# Minibinder design against a Rhodobacterales virulence factor domain-containing protein

The binder covers a surface where helices of the target meet its strands. Aromatic and aliphatic side chains occupy the middle, with acidic patches on the helices and basic residues on the strands and a nearby loop. The target is a virulence factor domain-containing protein from Rhodobacterales, possibly just one domain of it.

Target sequence: MSDLTLLCWRDIPAQIIVGKGRKAIKIQLSDKFEKAIDRCAMKANLKDSDSYLGEWKKLVFKHSESTDKEAAEKESDRLEQKFDAKTLKLYVDNDGWTPIQFK

Starting binder sequence: GEEEEEEEEEEFRELLRELKELIKEYRKLKRKGDRRLARKALKAIRKVIRKGISEFDDPEDTIERLRRFIRRIQ

Co-folded model of the target and the binder:
Amino acid sequence: MSDLTLLCWRDIPAQIIVGKGRKAIKIQLSDKFEKAIDRCAMKANLKDSDSYLGEWKKLVFKHSESTDKEAAEKESDRLEQKFDAKTLKLYVDNDGWTPIQFK
Amino acid sequence: GEEEEEEEEEEFRELLRELKELIKEYRKLKRKGDRRLARKALKAIRKVIRKGISEFDDPEDTIERLRRFIRRIQ
């Protein structure tokens, strides 16, 4: 079993990494995610790059799929479906953090 | 191997050079009070940062290296 890592800016995911090192399977989520992150960073009035960098975090899970690639693809599909346009707007309106109605 | 590690380090140094130039431009625009162009420069800086985080092997290490670099040139 390998680690599945979500690279997030605040609570908005940007990248999925399964496994370790150069052979890790990486999936960059679609452009809507980075656009949402950009809107949040601009709204939060983060005026220096150090503050922006400080909001990146990783979340690590274990996966039970047959392969690392399969795990990465399943998580990508899940996140792409979960974060539709309405959901991303709610995250942006909540400054990139998970809205209360989802907790 | 060793050759791939050297290529990756060279790519990282190129990213740092690009980042340094954008930060210099951002500071100049901010001093001039050109808020629209300063905002555009800041977006470009964030785009370069995201590129670095996505392209290199270890995002956490990349973030920490970028933070050290930025603190050094301030």

The binder has three helices and makes most of its contacts through helices 2 and 3. All structures here are computed, so every effect on binding is a prediction rather than a measurement. Mutations are always in the binder, and each variant is compared with its parent, the best design so far.

## 1. P59Y

P59Y gives a large predicted loss. The proline, at the start of helix 3, rests against target L7 and I17. Tyrosine keeps L7 but leaves I17, reaching toward target K57 and K58 and hydrogen bonding to the backbone of W56 and K57. The binder's preceding loop loses its bonds to target K26 and R22, suggesting that the larger ring disturbs the local fit.

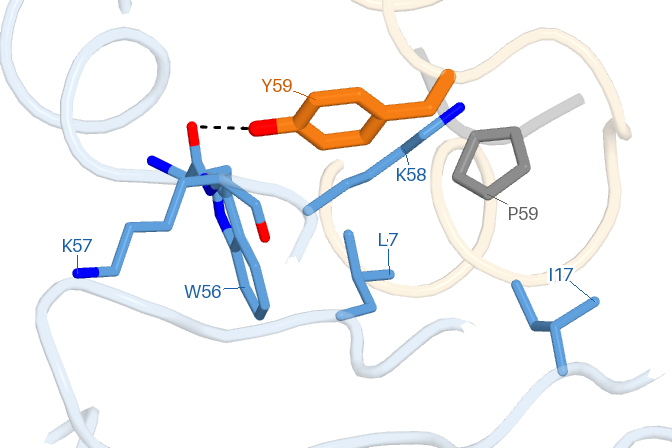
P59Y near target L7, I17, W56, K57 and K58, with the old side chain gray, the new one orange and target residues blue. The close-ups each come from a single predicted structure, whose polar contacts are dashed; the text goes by what most predictions agree on, which may be fewer bonds.

## 2. R50K+L66F

With R50K+L66F, the modelled interaction gets weaker. In helix 2, lysine preserves the arginine's salt bridges to target E34 and D38 but no longer lies against W56. In helix 3, phenylalanine meets target L53 as leucine did. Arginine's flat tip may suit the tryptophan better, though either mutation could be responsible.

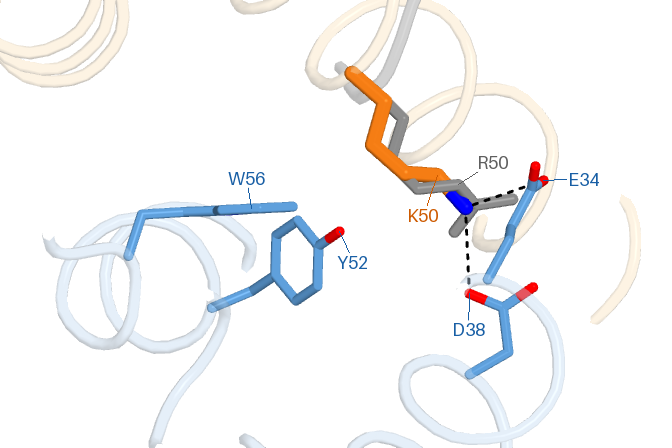
R50K beside target E34, D38, Y52 and W56.

## 3. P59S

P59S scores below the parent. Serine gives up target L7 and I17 for K58, and binder E60 loses its salt bridge to that lysine. Since both a larger and a smaller replacement fare worse, proline's compact, rigid, nonpolar ring probably matters.

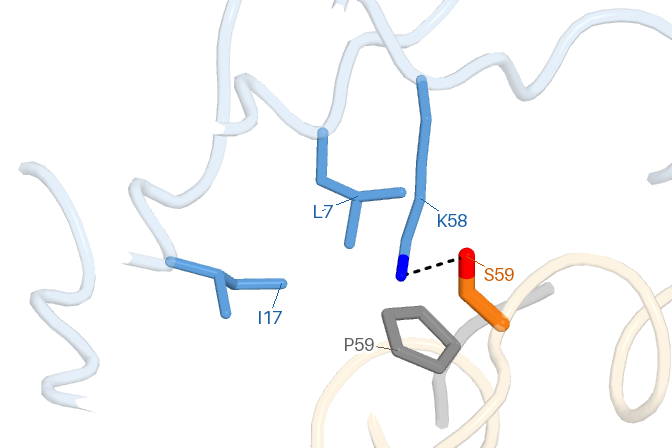
P59S with target L7, I17 and K58.

## 4. I49L+I63L

I49L+I63L is predicted to destabilize the complex. Position 49 in helix 2 still meets target Y52 and L53, while position 63 in helix 3 keeps L53 but loses W56. Leucine and isoleucine differ only in branching, so this hydrophobic patch appears sensitive to shape at one or both positions.

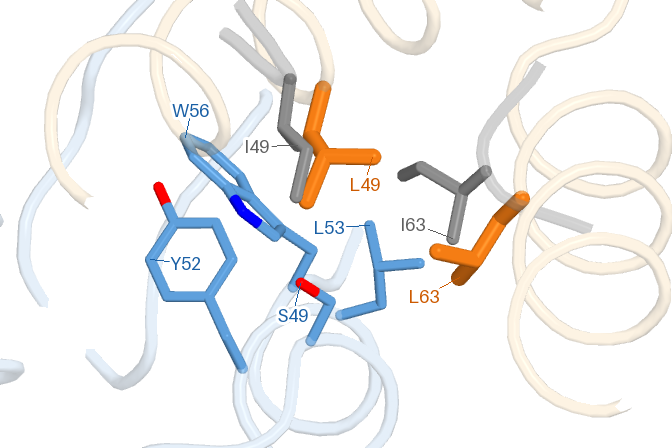
I49L+I63L against target S49, Y52, L53 and W56.

## 5. R67E+Q74T

R67E+Q74T scores far below the parent. Glutamate in helix 3 keeps the arginine's contact with target L53 but cannot form its salt bridge to D50, and binder R71 also stops resting against D50. At the C-terminus, threonine loses only a faint contact with target D48. Putting an acid beside D50 is the likelier cause.

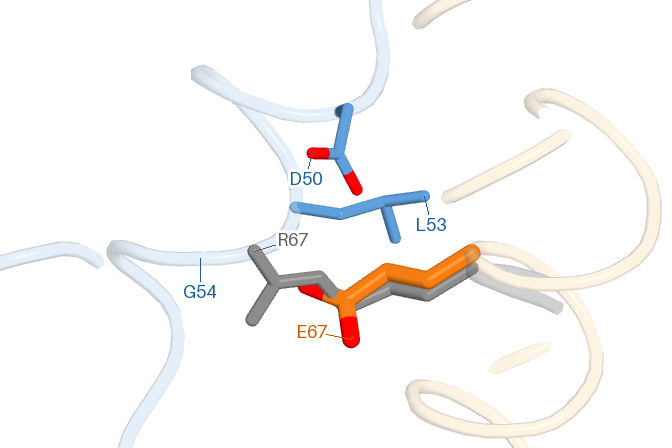
R67E near target D50, L53 and G54.

## 6. I45W

For I45W, the modelled interaction gets much weaker. The helix 2 isoleucine only grazes target S49, whereas tryptophan lies against D48, S49 and Y52. These added contacts do not explain the result; the bulky ring may strain the binder's fold or its fit.

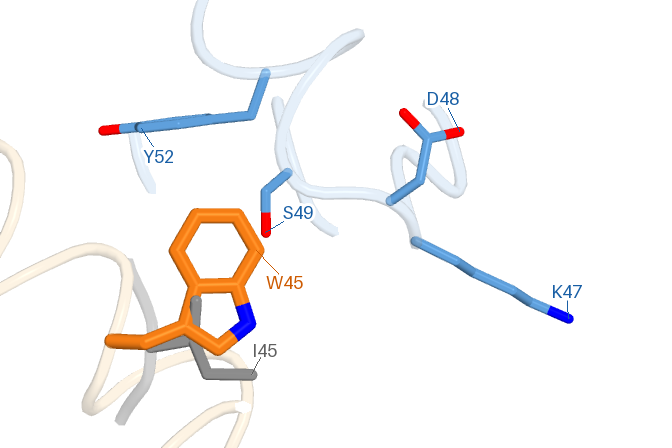
I45W beside target K47, D48, S49 and Y52.

## 7. R39A+R67E

R39A+R67E is expected to be a much weaker binder. Alanine in helix 2 removes a contact with target M42. E67 again lacks the salt bridge to target D50 and now only brushes L53 and G54. The similar outcome in variant 5 points to the charge reversal, although it is not tested alone.

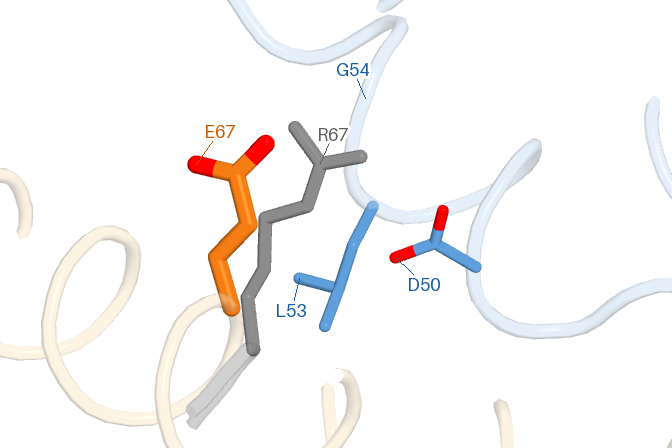
R67E with target D50, L53 and G54.

## 8. R46F+E60D

R46F+E60D scores about level with the parent, which stays in place. In helix 2, phenylalanine retains the arginine's contacts with target A41 and Y52 and adds M42. In helix 3, aspartate maintains the salt bridge to target K58. Each replacement seems able to do the original's job here.

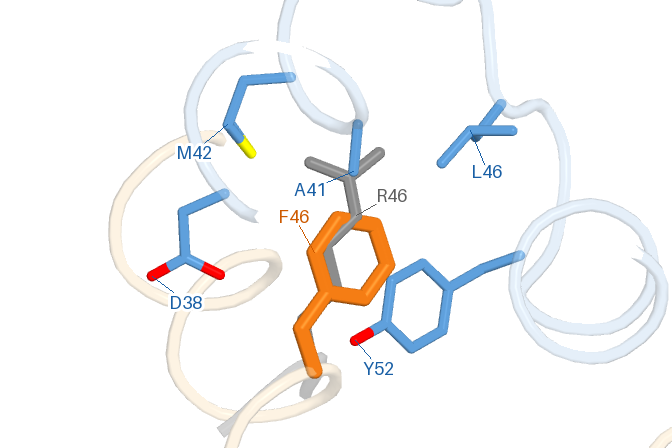
R46F among target D38, A41, M42, L46 and Y52.

## 9. L42V+L66H

L42V+L66H brings a large predicted loss. In helix 2, position 42 trades a glancing contact with target L46 for one with M42. H66 still meets target L53, but a polar ring is probably a poor substitute for leucine there. Binder D57 also loses its salt bridge to target R22, and neither mutation can be singled out.

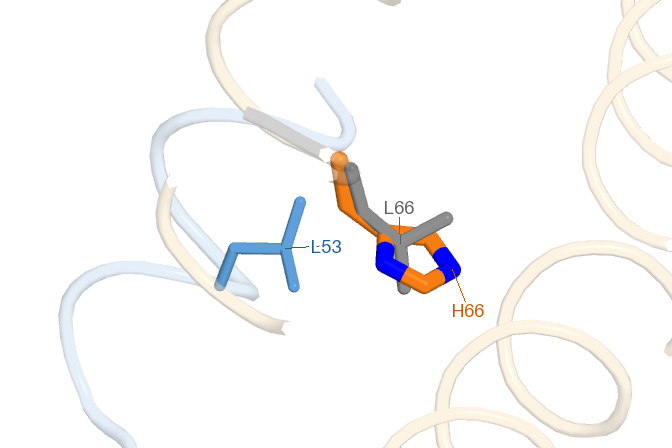
L66H next to target L53.

## 10. D57V

D57V yields a predicted gain and becomes the parent. In the loop between helices 2 and 3, aspartate forms a salt bridge with target R22. Valine gives that up, but nestles against G21 and R22 and makes a backbone hydrogen bond to target K26. Binder K43 also comes against target D38. A close fit of the loop seems worth more than an exposed charge pair.

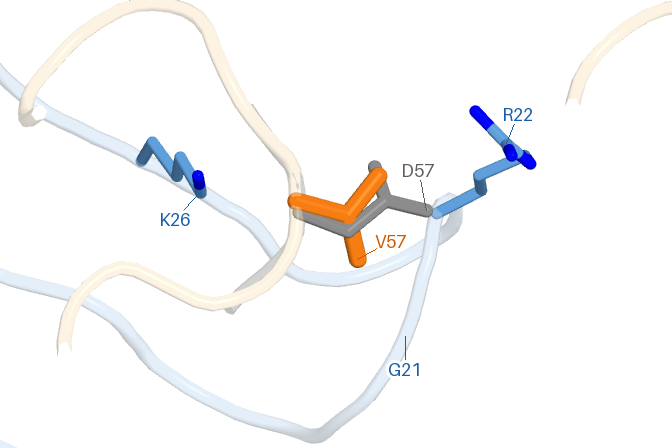
D57V alongside target G21, R22 and K26.

## 11. K43R+I53V

K43R+I53V, both in helix 2, is expected to bind more weakly than the new parent. Arginine adds a salt bridge to the lysine's contact with target D38. Valine still reaches target L7 and W56, but being smaller it may fill the space less well. The contacts alone do not account for the drop.

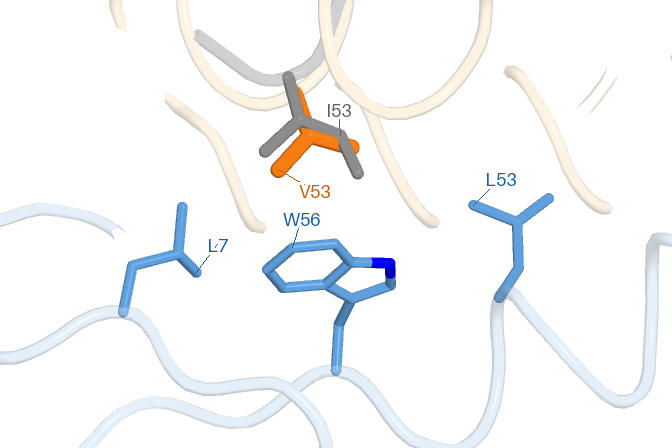
I53V near target L7, L53 and W56.

## 12. E4Y+I49V

The modelled interaction weakens with E4Y+I49V. In helix 1, tyrosine stays against target R22 but forfeits the glutamate's salt bridge. V49 keeps target Y52 and L53 with less hydrophobic bulk. Either change could be costly.

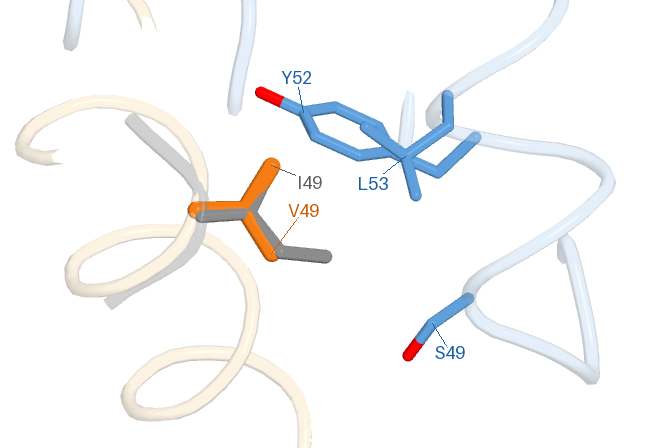
I49V with target S49, Y52 and L53.

## 13. E5Y+R71S

E5Y+R71S produces a predicted loss. Position 5 in helix 1 only skims target R22 with either side chain. Near the end of helix 3, serine loses the arginine's salt bridge to target D50 and finds no lasting partner, making it the more plausible cause.

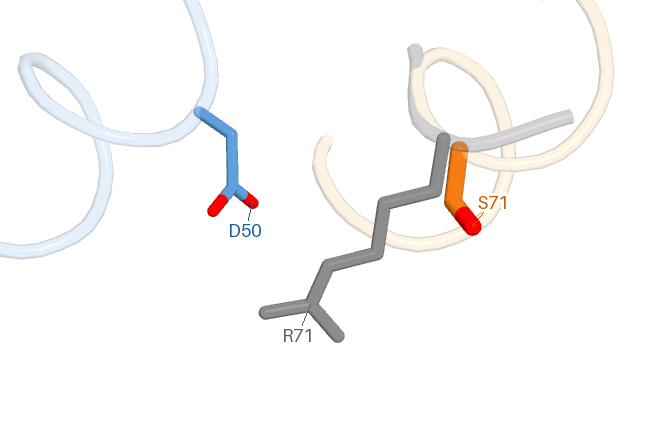
R71S and target D50.

## 14. K43R+Q74E

K43R+Q74E is predicted to stabilize the complex, and both mutations join D57V in the parent. R43 forms a salt bridge with target D38 and reaches M42, while binder R46 and R50 lose their bridges to D38. Unlike the unengaged glutamine, E74 lies against target D48 and hydrogen bonds to the backbone of S49. That bond may offset the like charge of D48, but the two mutations' shares of the gain are unknown.

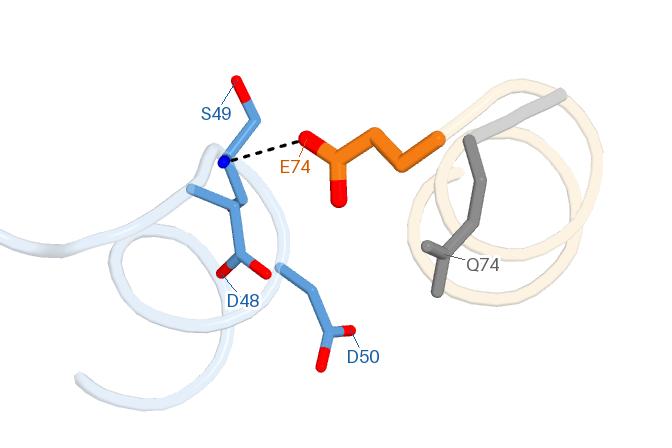
Q74E beside target D48, S49 and D50.

## 15. P59Y+E60D

P59Y+E60D scores well below the parent, a large drop. Tyrosine abandons target L7 and I17, making a backbone hydrogen bond to K58 instead, and D60 loses the salt bridge to K58. Contacts along helices 1 and 2 shift too. E60D was tolerated in variant 8, so losing the proline is the likelier explanation.

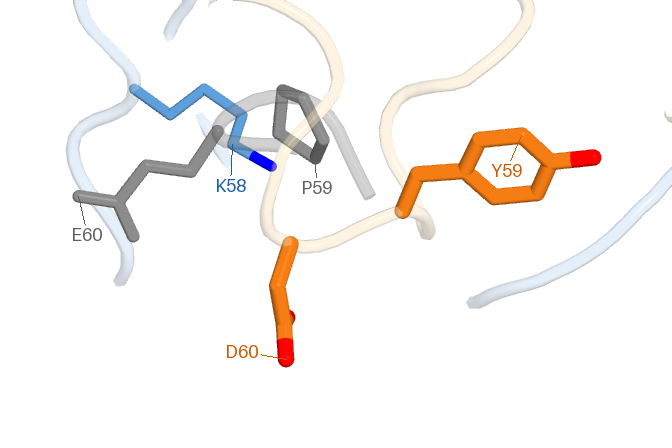
P59Y+E60D near target K58, with the old binder superimposed on the new pose.

## 16. R46F+E74Q

With R46F+E74Q, predicted binding is weaker. F46 again adds target M42 to A41 and Y52. Restoring glutamine at 74 removes the hydrogen bond to target S49 and leaves only a faint contact with D48. Given the neutral result of variant 8, this supports a role for E74 without isolating it.

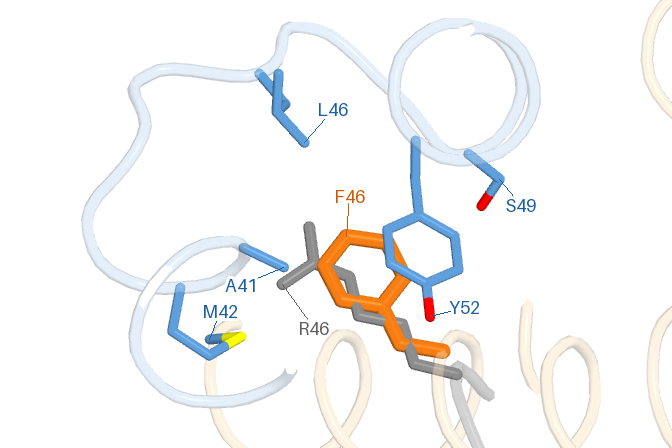
R46F with target A41, M42, L46, S49 and Y52.

## 17. R50F+E74Y

R50F+E74Y scores below the parent. Phenylalanine keeps target E34 and W56 and adds A14, but cannot form the salt bridge to E34. Y74 loses the hydrogen bond to target S49 and hardly reaches D48. Both rings replace polar links, and either loss may matter.

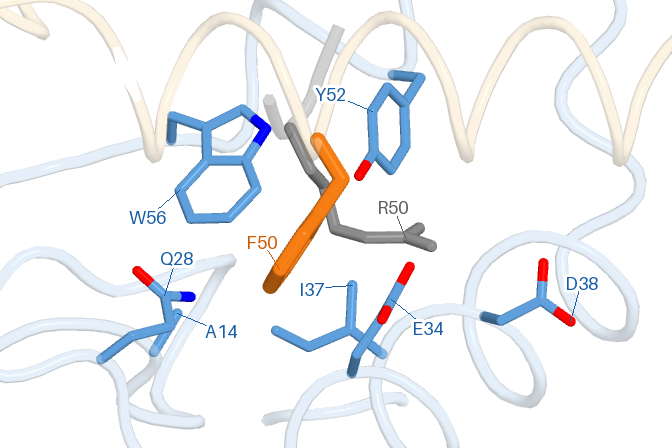
R50F among target A14, Q28, E34, I37, D38, Y52 and W56.

## 18. P59Y

On the current parent, P59Y makes the modelled interaction much weaker. Tyrosine exchanges target L7 and I17 for K58, and binder S54 and F56 lose their backbone hydrogen bonds to target Q15 and K26. As in variant 1, the substitution seems to unseat the neighboring loop.

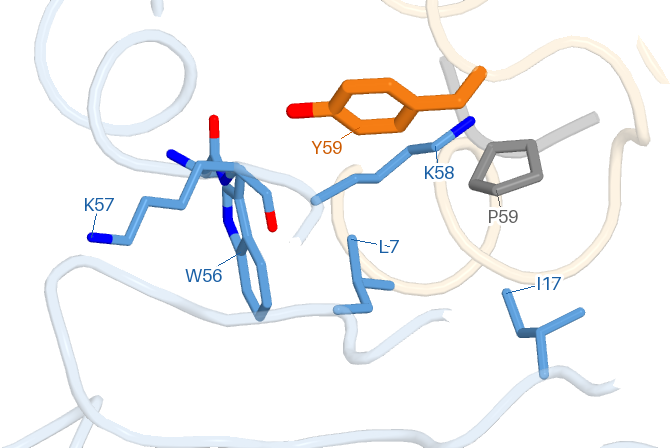
P59Y beside target L7, I17, W56, K57 and K58.

## 19. R67L+R71Q

R67L+R71Q is predicted to destabilize the complex greatly. Leucine retains target L53 but loses the salt bridge and hydrogen bond to D50, and glutamine is left just brushing D50. No acid is introduced here, so simply removing the positive charge around D50 appears costly.

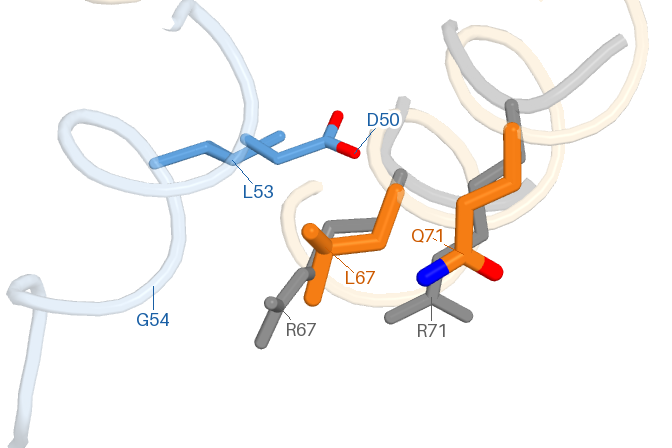
R67L+R71Q near target D50, L53 and G54.

## The resulting design

The best design carries K43R+D57V+Q74E. It scores far above the starting binder, and its interface is predicted with confidence.

Final binder sequence: GEEEEEEEEEEFRELLRELKELIKEYRKLKRKGDRRLARKALRAIRKVIRKGISEFVDPEDTIERLRRFIRRIE

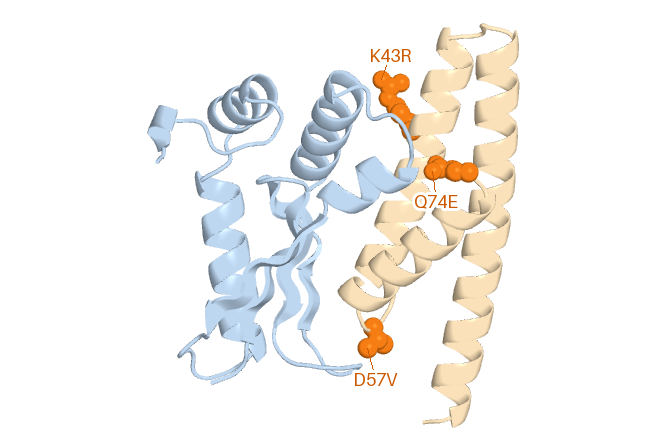
The final complex, with the target pale blue, the binder pale orange and side chains that differ from the start as orange spheres.

## What this target wants from a binder

The predictions favor a closely fitted hydrophobic center. Binder I49, I53, I63 and L66 cover target L7, Y52, L53 and W56, and every variant altering them fares worse, though always with a second mutation present. Evidence is firmest for proline at 59, against target L7 and I17, and for valine over aspartate at 57, beside target G21 and R22.

Around that center, the models favor arginines facing the target's acids: binder R67 and R71 at D50, R50 at E34 and W56, and R43 at D38. Binder acids at 4, 8 and 60 complement target R22 and K58, while E74 appears useful for its hydrogen bond to the backbone of target S49. These preferences rest on paired mutations or on contacts alone. Position 46 seems able to take arginine or phenylalanine.

The predictions argue against replacing binder P59, placing tryptophan at 45, making 66 polar, or removing or reversing the positive charge facing target D50. Larger side chains and extra contacts do not by themselves bring a predicted gain.